The binder covered a face of the target, a DUF6314 domain-containing protein from Gammaproteobacteria, made mostly of β-strands, with hydrophobic and charged side chains exposed and loops along its border. Everything said here about structures and binding comes from computational prediction, not measurement.

Target sequence: MSVTERTGAVERPTIVSVLAVLAERLPQIRRLSIEVRSRKACGCTGRGQGEVVVRRASDGAIAFEERGSFELAATGARLPFRNALRWSVHADRIVLAHCRHDTRAGTRLLEFRAAVSQDRTTLHAAAPHQCGSDCYDARLNLVEDGFDLHWRITGPRKDEDLLHRYRSTLED

Starting minibinder, 78 residues: MSKEKIKLAFPPEPIGFWFDLEVKPNEENRESVEKIKEALKRSGGKVNDEVKELFKKFVKEFLGLELDNFELEVEIEE

Predicted structure:
């Protein structure tokens, strides 16, 4: 964040919120790694790595187009994966939506808000996302060159932890 | 002999990513692949409950994945 002060103005100290830092980092993301641990048979334990192409939607949202390769722990099989996320940045919140290939609007998943908390690197979802009998909760941690998104998914047939590590990359 | 491929895209969960499974028929999977193709022919190419059940059996047998709620897109190449 860069601030140019005018002559004669008195400025109070500026507090940079975790939301503002996240908003600045989202367009810089280029790579993704994924770790999934499922404690139920109907889950996908494994690891993945891939690329993120960041685009600006016409309404100003930041779209992540993700693709890569995921290795299943049970069999060692490697599967290509793809995903599409949309981040909508507002003054007091950042909204995360999951986009399906055939829909542009996406399904709203989570809303990250500035908290009263003194933790300057962590955002929690304002409320979990409920999908049927399954509960999807998440927290986001800012790290030096990006951020981590931790998912906790619980339900009658689900008991999963996911870690998505988003990073910017410099290559020669 | 032409080698056919079935491209399957499915999310393991609502927030998850789509897997793009490419299946080439072989001696071990041929019967299962043919069952899926025949079910698609009966449905006019539409993914219905029968196609999804056959796909669930296929991925459980050959990938060790037990699917629950999922979406499926199927493309057959010749």
């Amino acid at each position: 964040m860069s601030v140019t002060e005018r002559t004669g103005a008195v400025e109070r100290p500026t507090i940079v919120s975790v939301l503002a830092v996240l908003a600045e980092r989202l367009p810089q993301i280029r790579r993704l790694s994924i770790e999934v641990r499922s404690r139920k048979a109907c889950g996908c334990t494994g690891r993945g790595q891939g690329e993120v192409v960041v685009r600006r939607a016409s309404d100003g949202a930041i779209a992540f187009e993700e693709r890569g390769s995921f290795e299943l722990a049970a069999t060692g099989a490697r599967l290509p994966f793809r995903n599409a996320l949309r981040w909508s940045v507002h003054a007091d919140r950042i909204v995360l939506a999951h986009c399906r290939h055939d829909t542009r609007a996406g399904t709203r998943l989570l809303e990250f808000r500035a908290a009263v908390s003194q933790d300057r690197t962590t955002l929690h979802a304002a409320a979990p996302h409920q999908c049927g009998s399954d509960c999807y909760d998440a927290r986001l941690n800012l790290v030096e060159d990006g951020f981590d998104l931790h998912w906790r998914i619980t339900g009658p047939r689900k008991d999963e932890d996911l870690l998505h590590r988003y990073r910017s990359t410099l290559e020669d | 002999m032409s080698k056919e491929k079935i491209k399957l895209a499915f999310p393991p969960e609502p927030i998850g990513f789509w897997f793009d499974l490419e299946v080439k028929p072989n001696e071990e999977n041929r019967e299962s692949v043919e069952k899926i193709k025949e079910a698609l022919k009966r449905s006019g190419g539409k993914v219905n409950d029968e196609v999804k059940e056959l796909f669930k059996k296929f991925v459980k047998e050959f990938l060790g994945l037990e699917l629950d709620n999922f979406e499926l897109e199927v493309e057959i190449e010749e």

At the start, the binder's Trp18 and Asp20 paired backbone to backbone with target Arg82 and Pro80, while its Phe17 and Phe19 lay against target Phe70 and Phe81. Each design added mutations to the current lead, meaning the best binder up to that point. Residues below are the binder's unless marked as the target's.

## Design 1

Gly16 to Ser with Asp20 to Asn weakened the modelled interaction. Gly16 had made a backbone hydrogen bond to target His98, and Asp20 a salt bridge to target Arg82. The variant could not be placed reliably. Asn lacks the charge for that bridge and Ser restricts the backbone, so either could have been responsible.

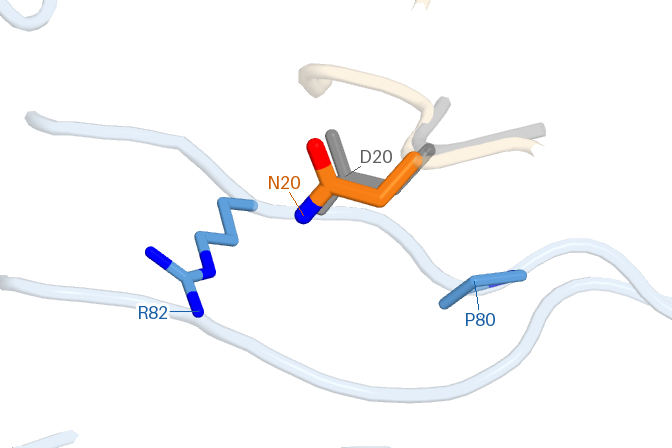
Asp20 to Asn beside target Pro80 and Arg82, with the old side chain gray, the new one orange and target residues blue. Dashes in these pictures mark polar contacts in a single prediction; the discussion ignores those that don't recur across predictions.

## Design 2

With Phe17 to Met, Leu40 to Phe and Gly64 to Met, the modelled interaction got stronger, and this became the current lead. Met17 kept the contacts with target Ile34, Phe81 and Asn83, though not Phe70. Gly64 had only grazed target Thr75, whereas Met64 rested on target Ala74 and Thr75, and nearby Glu66 gained a backbone hydrogen bond to target Cys42. Position 40 made no lasting contact either way. Better seating of the loop around Met64 may have outweighed contacts lost at Pro14 and Ile15, but no mutation was tested alone.

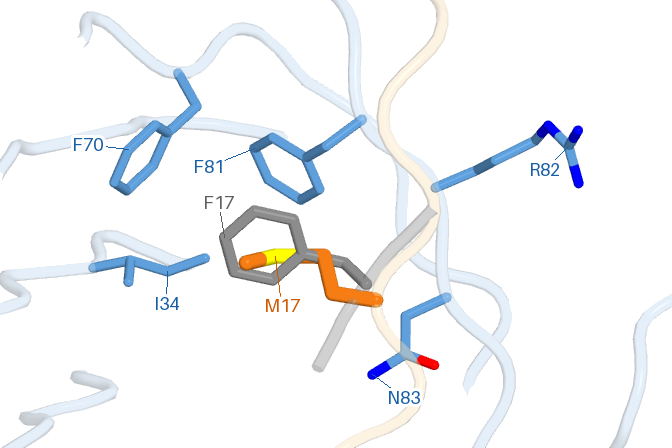
Phe17 to Met among target Ile34, Phe70, Phe81 and Asn83.

## Design 3

Phe10 to Glu, Phe19 to Ile and Leu21 to Ala made the modelled interaction much weaker. Phe19 had nestled among target Cys44, Phe70, Leu79 and Phe81, while Phe10 and Leu21 brushed target Leu79. No dependable pose emerged. Smaller side chains and a new charge probably suited this greasy patch poorly.

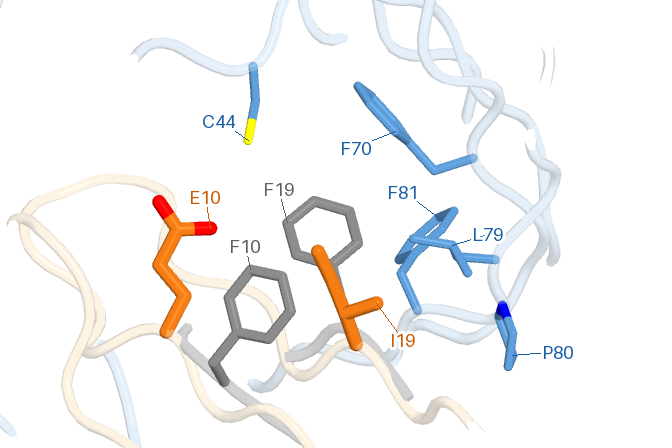
Phe19 to Ile and Phe10 to Glu near target Cys44, Phe70, Leu79 and Phe81.

## Design 4

Pro14 to Leu plus Leu65 to Ile greatly weakened the modelled interaction. Pro14 had leaned on target Tyr136, and Leu65 on target Gly43 and Cys44. The new pose was uncertain, so a loosened loop at 14 or awkward β-branching at 65 remained only possibilities.

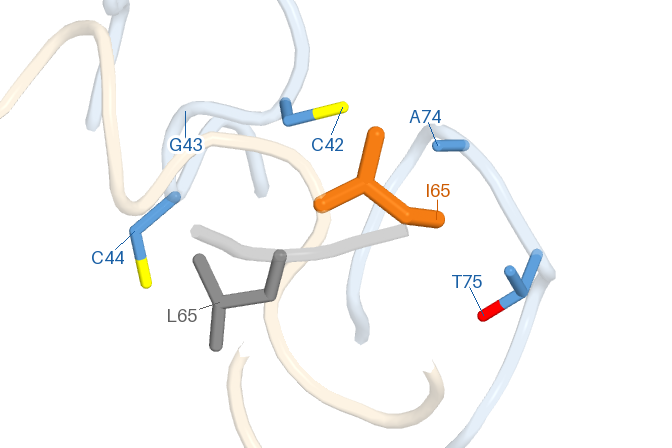
Leu65 to Ile, overlaid on the earlier pose, beside target Cys42, Gly43 and Cys44.

## Design 5

After Glu13 to Arg and Leu63 to Lys, the modelled interaction was far weaker. Position 13 made only glancing contacts before and after. Lys63 traded leucine's packing against target Leu72 for a backbone hydrogen bond to target Thr75. The binder shifted, with Met64 leaving target Ala74 and Thr75, and Phe19 leaving target Cys44. That lost packing plausibly contributed.

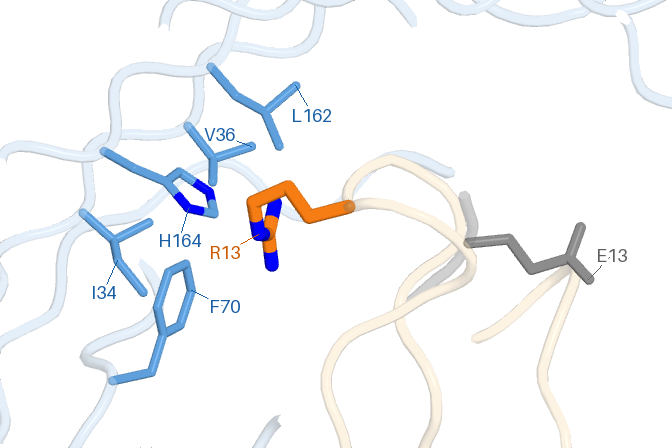
Glu13 to Arg near target Val36 and Leu162, with the old binder overlaid on the new pose.

## Design 6

Phe19 to Tyr and Glu71 to Lys gave a weaker modelled interaction. Of phenylalanine's partners, Tyr19 kept only target Phe81, suggesting that the hydroxyl fitted the hydrophobic patch badly. The charge reversal at 71 also removed a salt bridge to target Arg100, so the blame could not be divided.

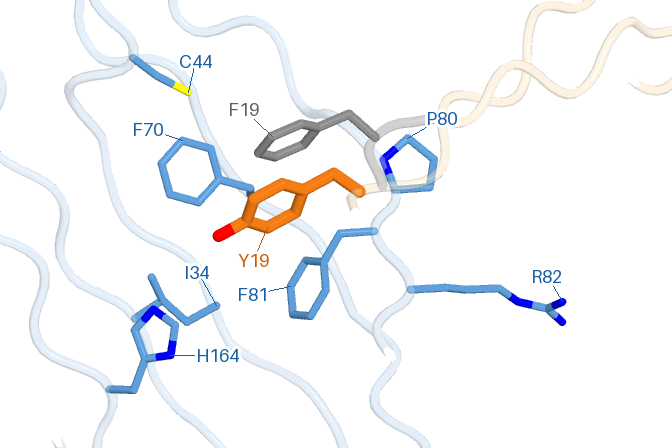
Phe19 to Tyr among target Cys44, Phe70 and Phe81.

## Design 7

Combining Phe10 to Lys with Pro14 to Ala weakened the modelled interaction sharply. Lys10 lost the light touch on target Leu79, while Ala14 still met target Tyr136. Elsewhere, Leu63 came off target Leu72 and Leu65 off target Gly43, although other contacts formed. These modest changes did not fully explain so large a drop.

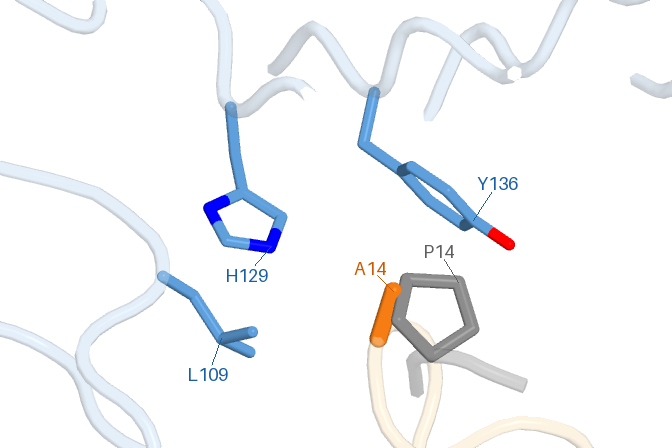
Pro14 to Ala near target Leu109, His129 and Tyr136.

## Design 8

Phe10 to His and Gly16 to Lys left the modelled interaction much weaker. The old residues had skimmed target Leu79 and hydrogen-bonded to target His98, respectively, and the new ones could not be located with confidence. Together with design 1, this hinted that position 16 needed glycine's small size or flexibility.

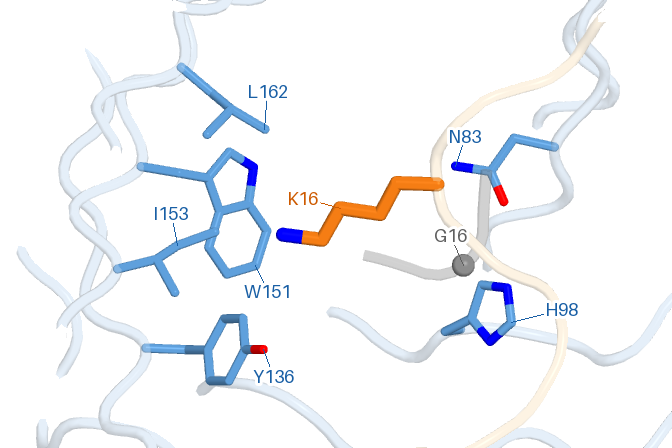
Gly16 to Lys, overlaid on the earlier pose, near target Asn83, His98 and Tyr136.

## Design 9

With Glu13 to Tyr and Leu65 to Gln, the modelled interaction became far weaker. Glu13 had scarcely reached target Tyr136 and Lys158, but Leu65 had sat against target Gly43 and Cys44. A polar amide may have been a poor substitute there, though no trustworthy pose was available to check.

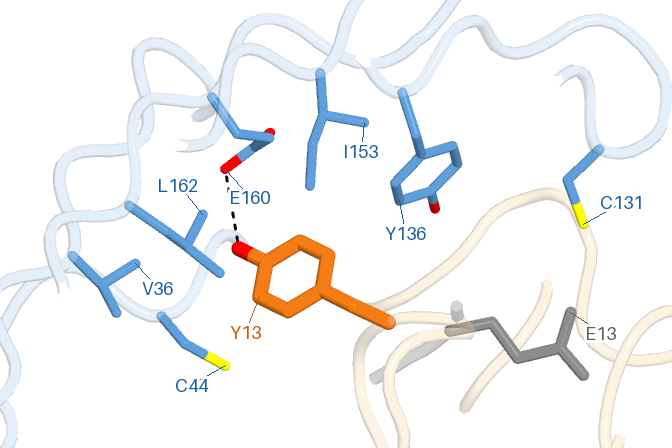
Glu13 to Tyr near target Tyr136, Ile153, Glu160 and Leu162.

## Design 10

Phe10 to Tyr, Leu21 to Phe and Leu65 to Gln weakened the modelled interaction greatly. The binder's placement was unresolved. Gln65 was shared with design 9, which cast suspicion on losing leucine's fit against target Gly43 and Cys44, but extra bulk near target Leu79 could also have mattered.

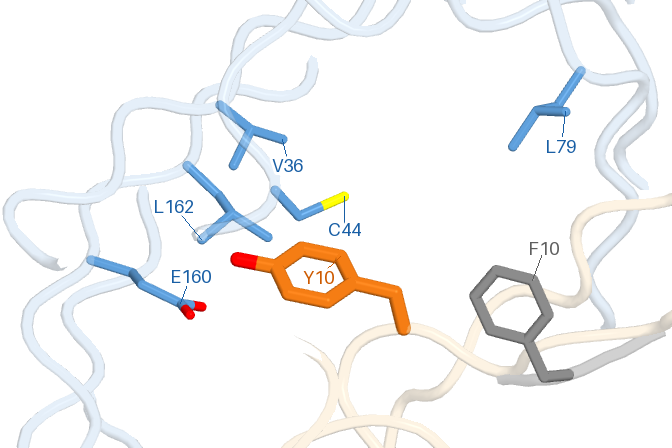
Phe10 to Tyr, overlaid on the earlier pose, near target Val36, Cys44 and Leu79.

## Design 11

Pro14 to Glu, Met17 to Ile and Met64 to Gly produced a weaker modelled interaction. Position 14 moved from target Tyr136 to Cys131. Ile17 held target Phe81 but lost Ile34 and Asn83, perhaps for lack of reach. Gly64 hardly touched target Ala74 and Thr75, and Glu66 lost its backbone bond to target Cys42, undoing gains from design 2.

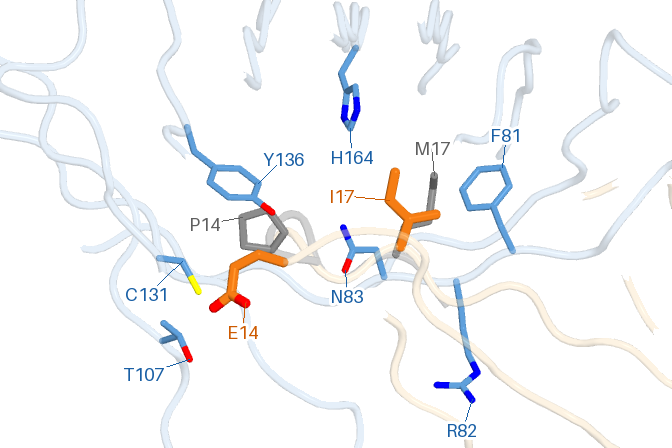
Met17 to Ile and Pro14 to Glu with target Phe81, Asn83, Cys131 and Tyr136.

## Design 12

Following Met64 to Leu and Leu65 to Phe, the modelled interaction got weaker. Leu64 preserved the contacts with target Ala74 and Thr75, whereas Phe65 abandoned target Gly43 and Cys44 for Leu72. Shape, as well as hydrophobicity, therefore seemed to matter at 65. A salt bridge from Glu73 to target Arg82 also disappeared.

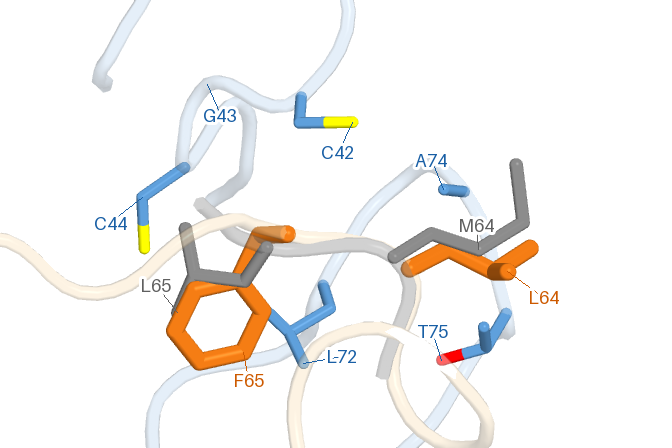
Met64 to Leu and Leu65 to Phe beside target Gly43, Cys44, Leu72, Ala74 and Thr75.

## Design 13

Pro11 to Tyr and Asn69 to Asp made the modelled interaction much stronger, and this took over as the current lead. Neither old residue had engaged the target consistently. Tyr11 now lay against target Arg100, which also gained a salt bridge from Glu13. Asp69 bridged to target Lys158, despite sitting near the like-charged target Asp134. Ile15 exchanged target Trp151 for Val36 and Cys44, while Pro14 left target Tyr136 and Met64 left target Ala74. Aromatic rings stack well on arginine and carboxylates complement lysine, so both mutations may have helped.

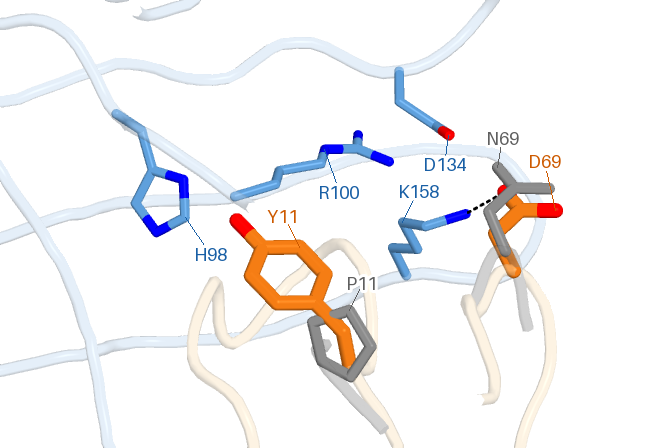
Pro11 to Tyr and Asn69 to Asp with target His98, Arg100, Asp134 and Lys158.

## Design 14

Glu13 to Trp, Met64 to Ser and Glu71 to Asp weakened the modelled interaction. Trp13 spread across target Val36, Cys44, Tyr136, Ile153, Glu160 and Leu162, but gave up the salt bridge to target Arg100. Asp71 kept its own bridge to that arginine, and Ser64 retained little of methionine's contact with target Thr75. The pose shifted, and Ile15 left target Val36 and Cys44. The tryptophan's broad contact apparently did not repay these losses.

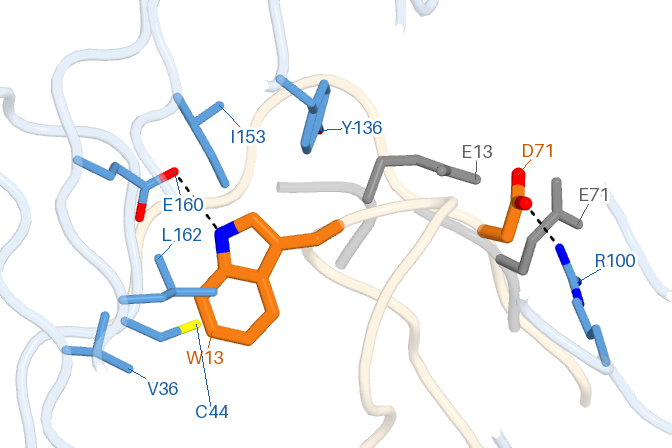
Glu13 to Trp and Glu71 to Asp with target Val36, Arg100, Tyr136 and Glu160.

## Design 15

With Pro14 to Glu and Lys35 to Glu, the modelled interaction grew stronger, and both mutations were kept. Like the proline in the current lead, Glu14 rested against target Lys158 and Glu160, and it added a salt bridge to target Lys40. That may have outweighed its closeness to the negative target Glu160 and the loss of Glu71's bridge to target Arg100. Position 35 had no stable target contact before or after, though an effect through overall charge was possible. Glu14 had also appeared in design 11 without that bridge, so its value probably depended on the surrounding sequence.

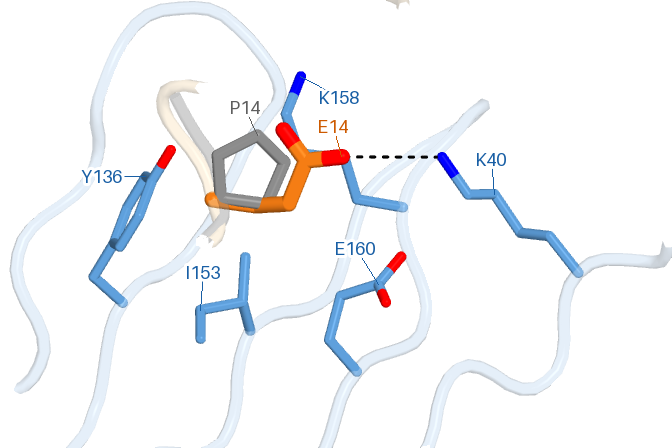
Pro14 to Glu near target Lys40, Lys158 and Glu160.

## What the predictions favored

Design 15 was the best overall, with a confidently predicted interface and a modelled interaction far stronger than at the start. It carried Pro11 to Tyr, Pro14 to Glu, Phe17 to Met, Lys35 to Glu, Leu40 to Phe, Gly64 to Met and Asn69 to Asp.

Final sequence: MSKEKIKLAFYPEEIGMWFDLEVKPNEENRESVEEIKEAFKRSGGKVNDEVKELFKKFVKEFLMLELDDFELEVEIEE

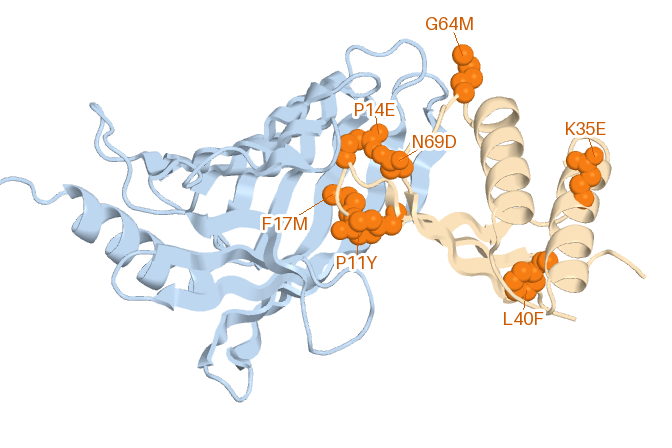
The final complex, with the target pale blue, the binder pale orange and side chains that differ from the start as orange spheres.

Because mutations always came in groups, preferences at single positions were inferences. The predictions favored a central strand pairing through Trp18 and Asp20 with target Arg82 and Pro80, supported by Met17 and Phe19 around target Phe81 and by Phe10 on target Leu79. Alongside, they favored hydrophobic side chains at 63 to 65: Leu on target Leu72, Met on target Thr75, and Leu on target Gly43 and Cys44.

Around that core, they favored partners for the target's basic residues: Tyr11 and Glu13 for target Arg100, Glu14 for target Lys40, Asp20 for target Arg82, Asp68 for target Arg157, and both Asp68 and Asp69 for target Lys158. They disfavored designs that replaced Phe10, Gly16, Phe19 or Leu65, shrank Met64, or introduced Lys or Arg at the interface.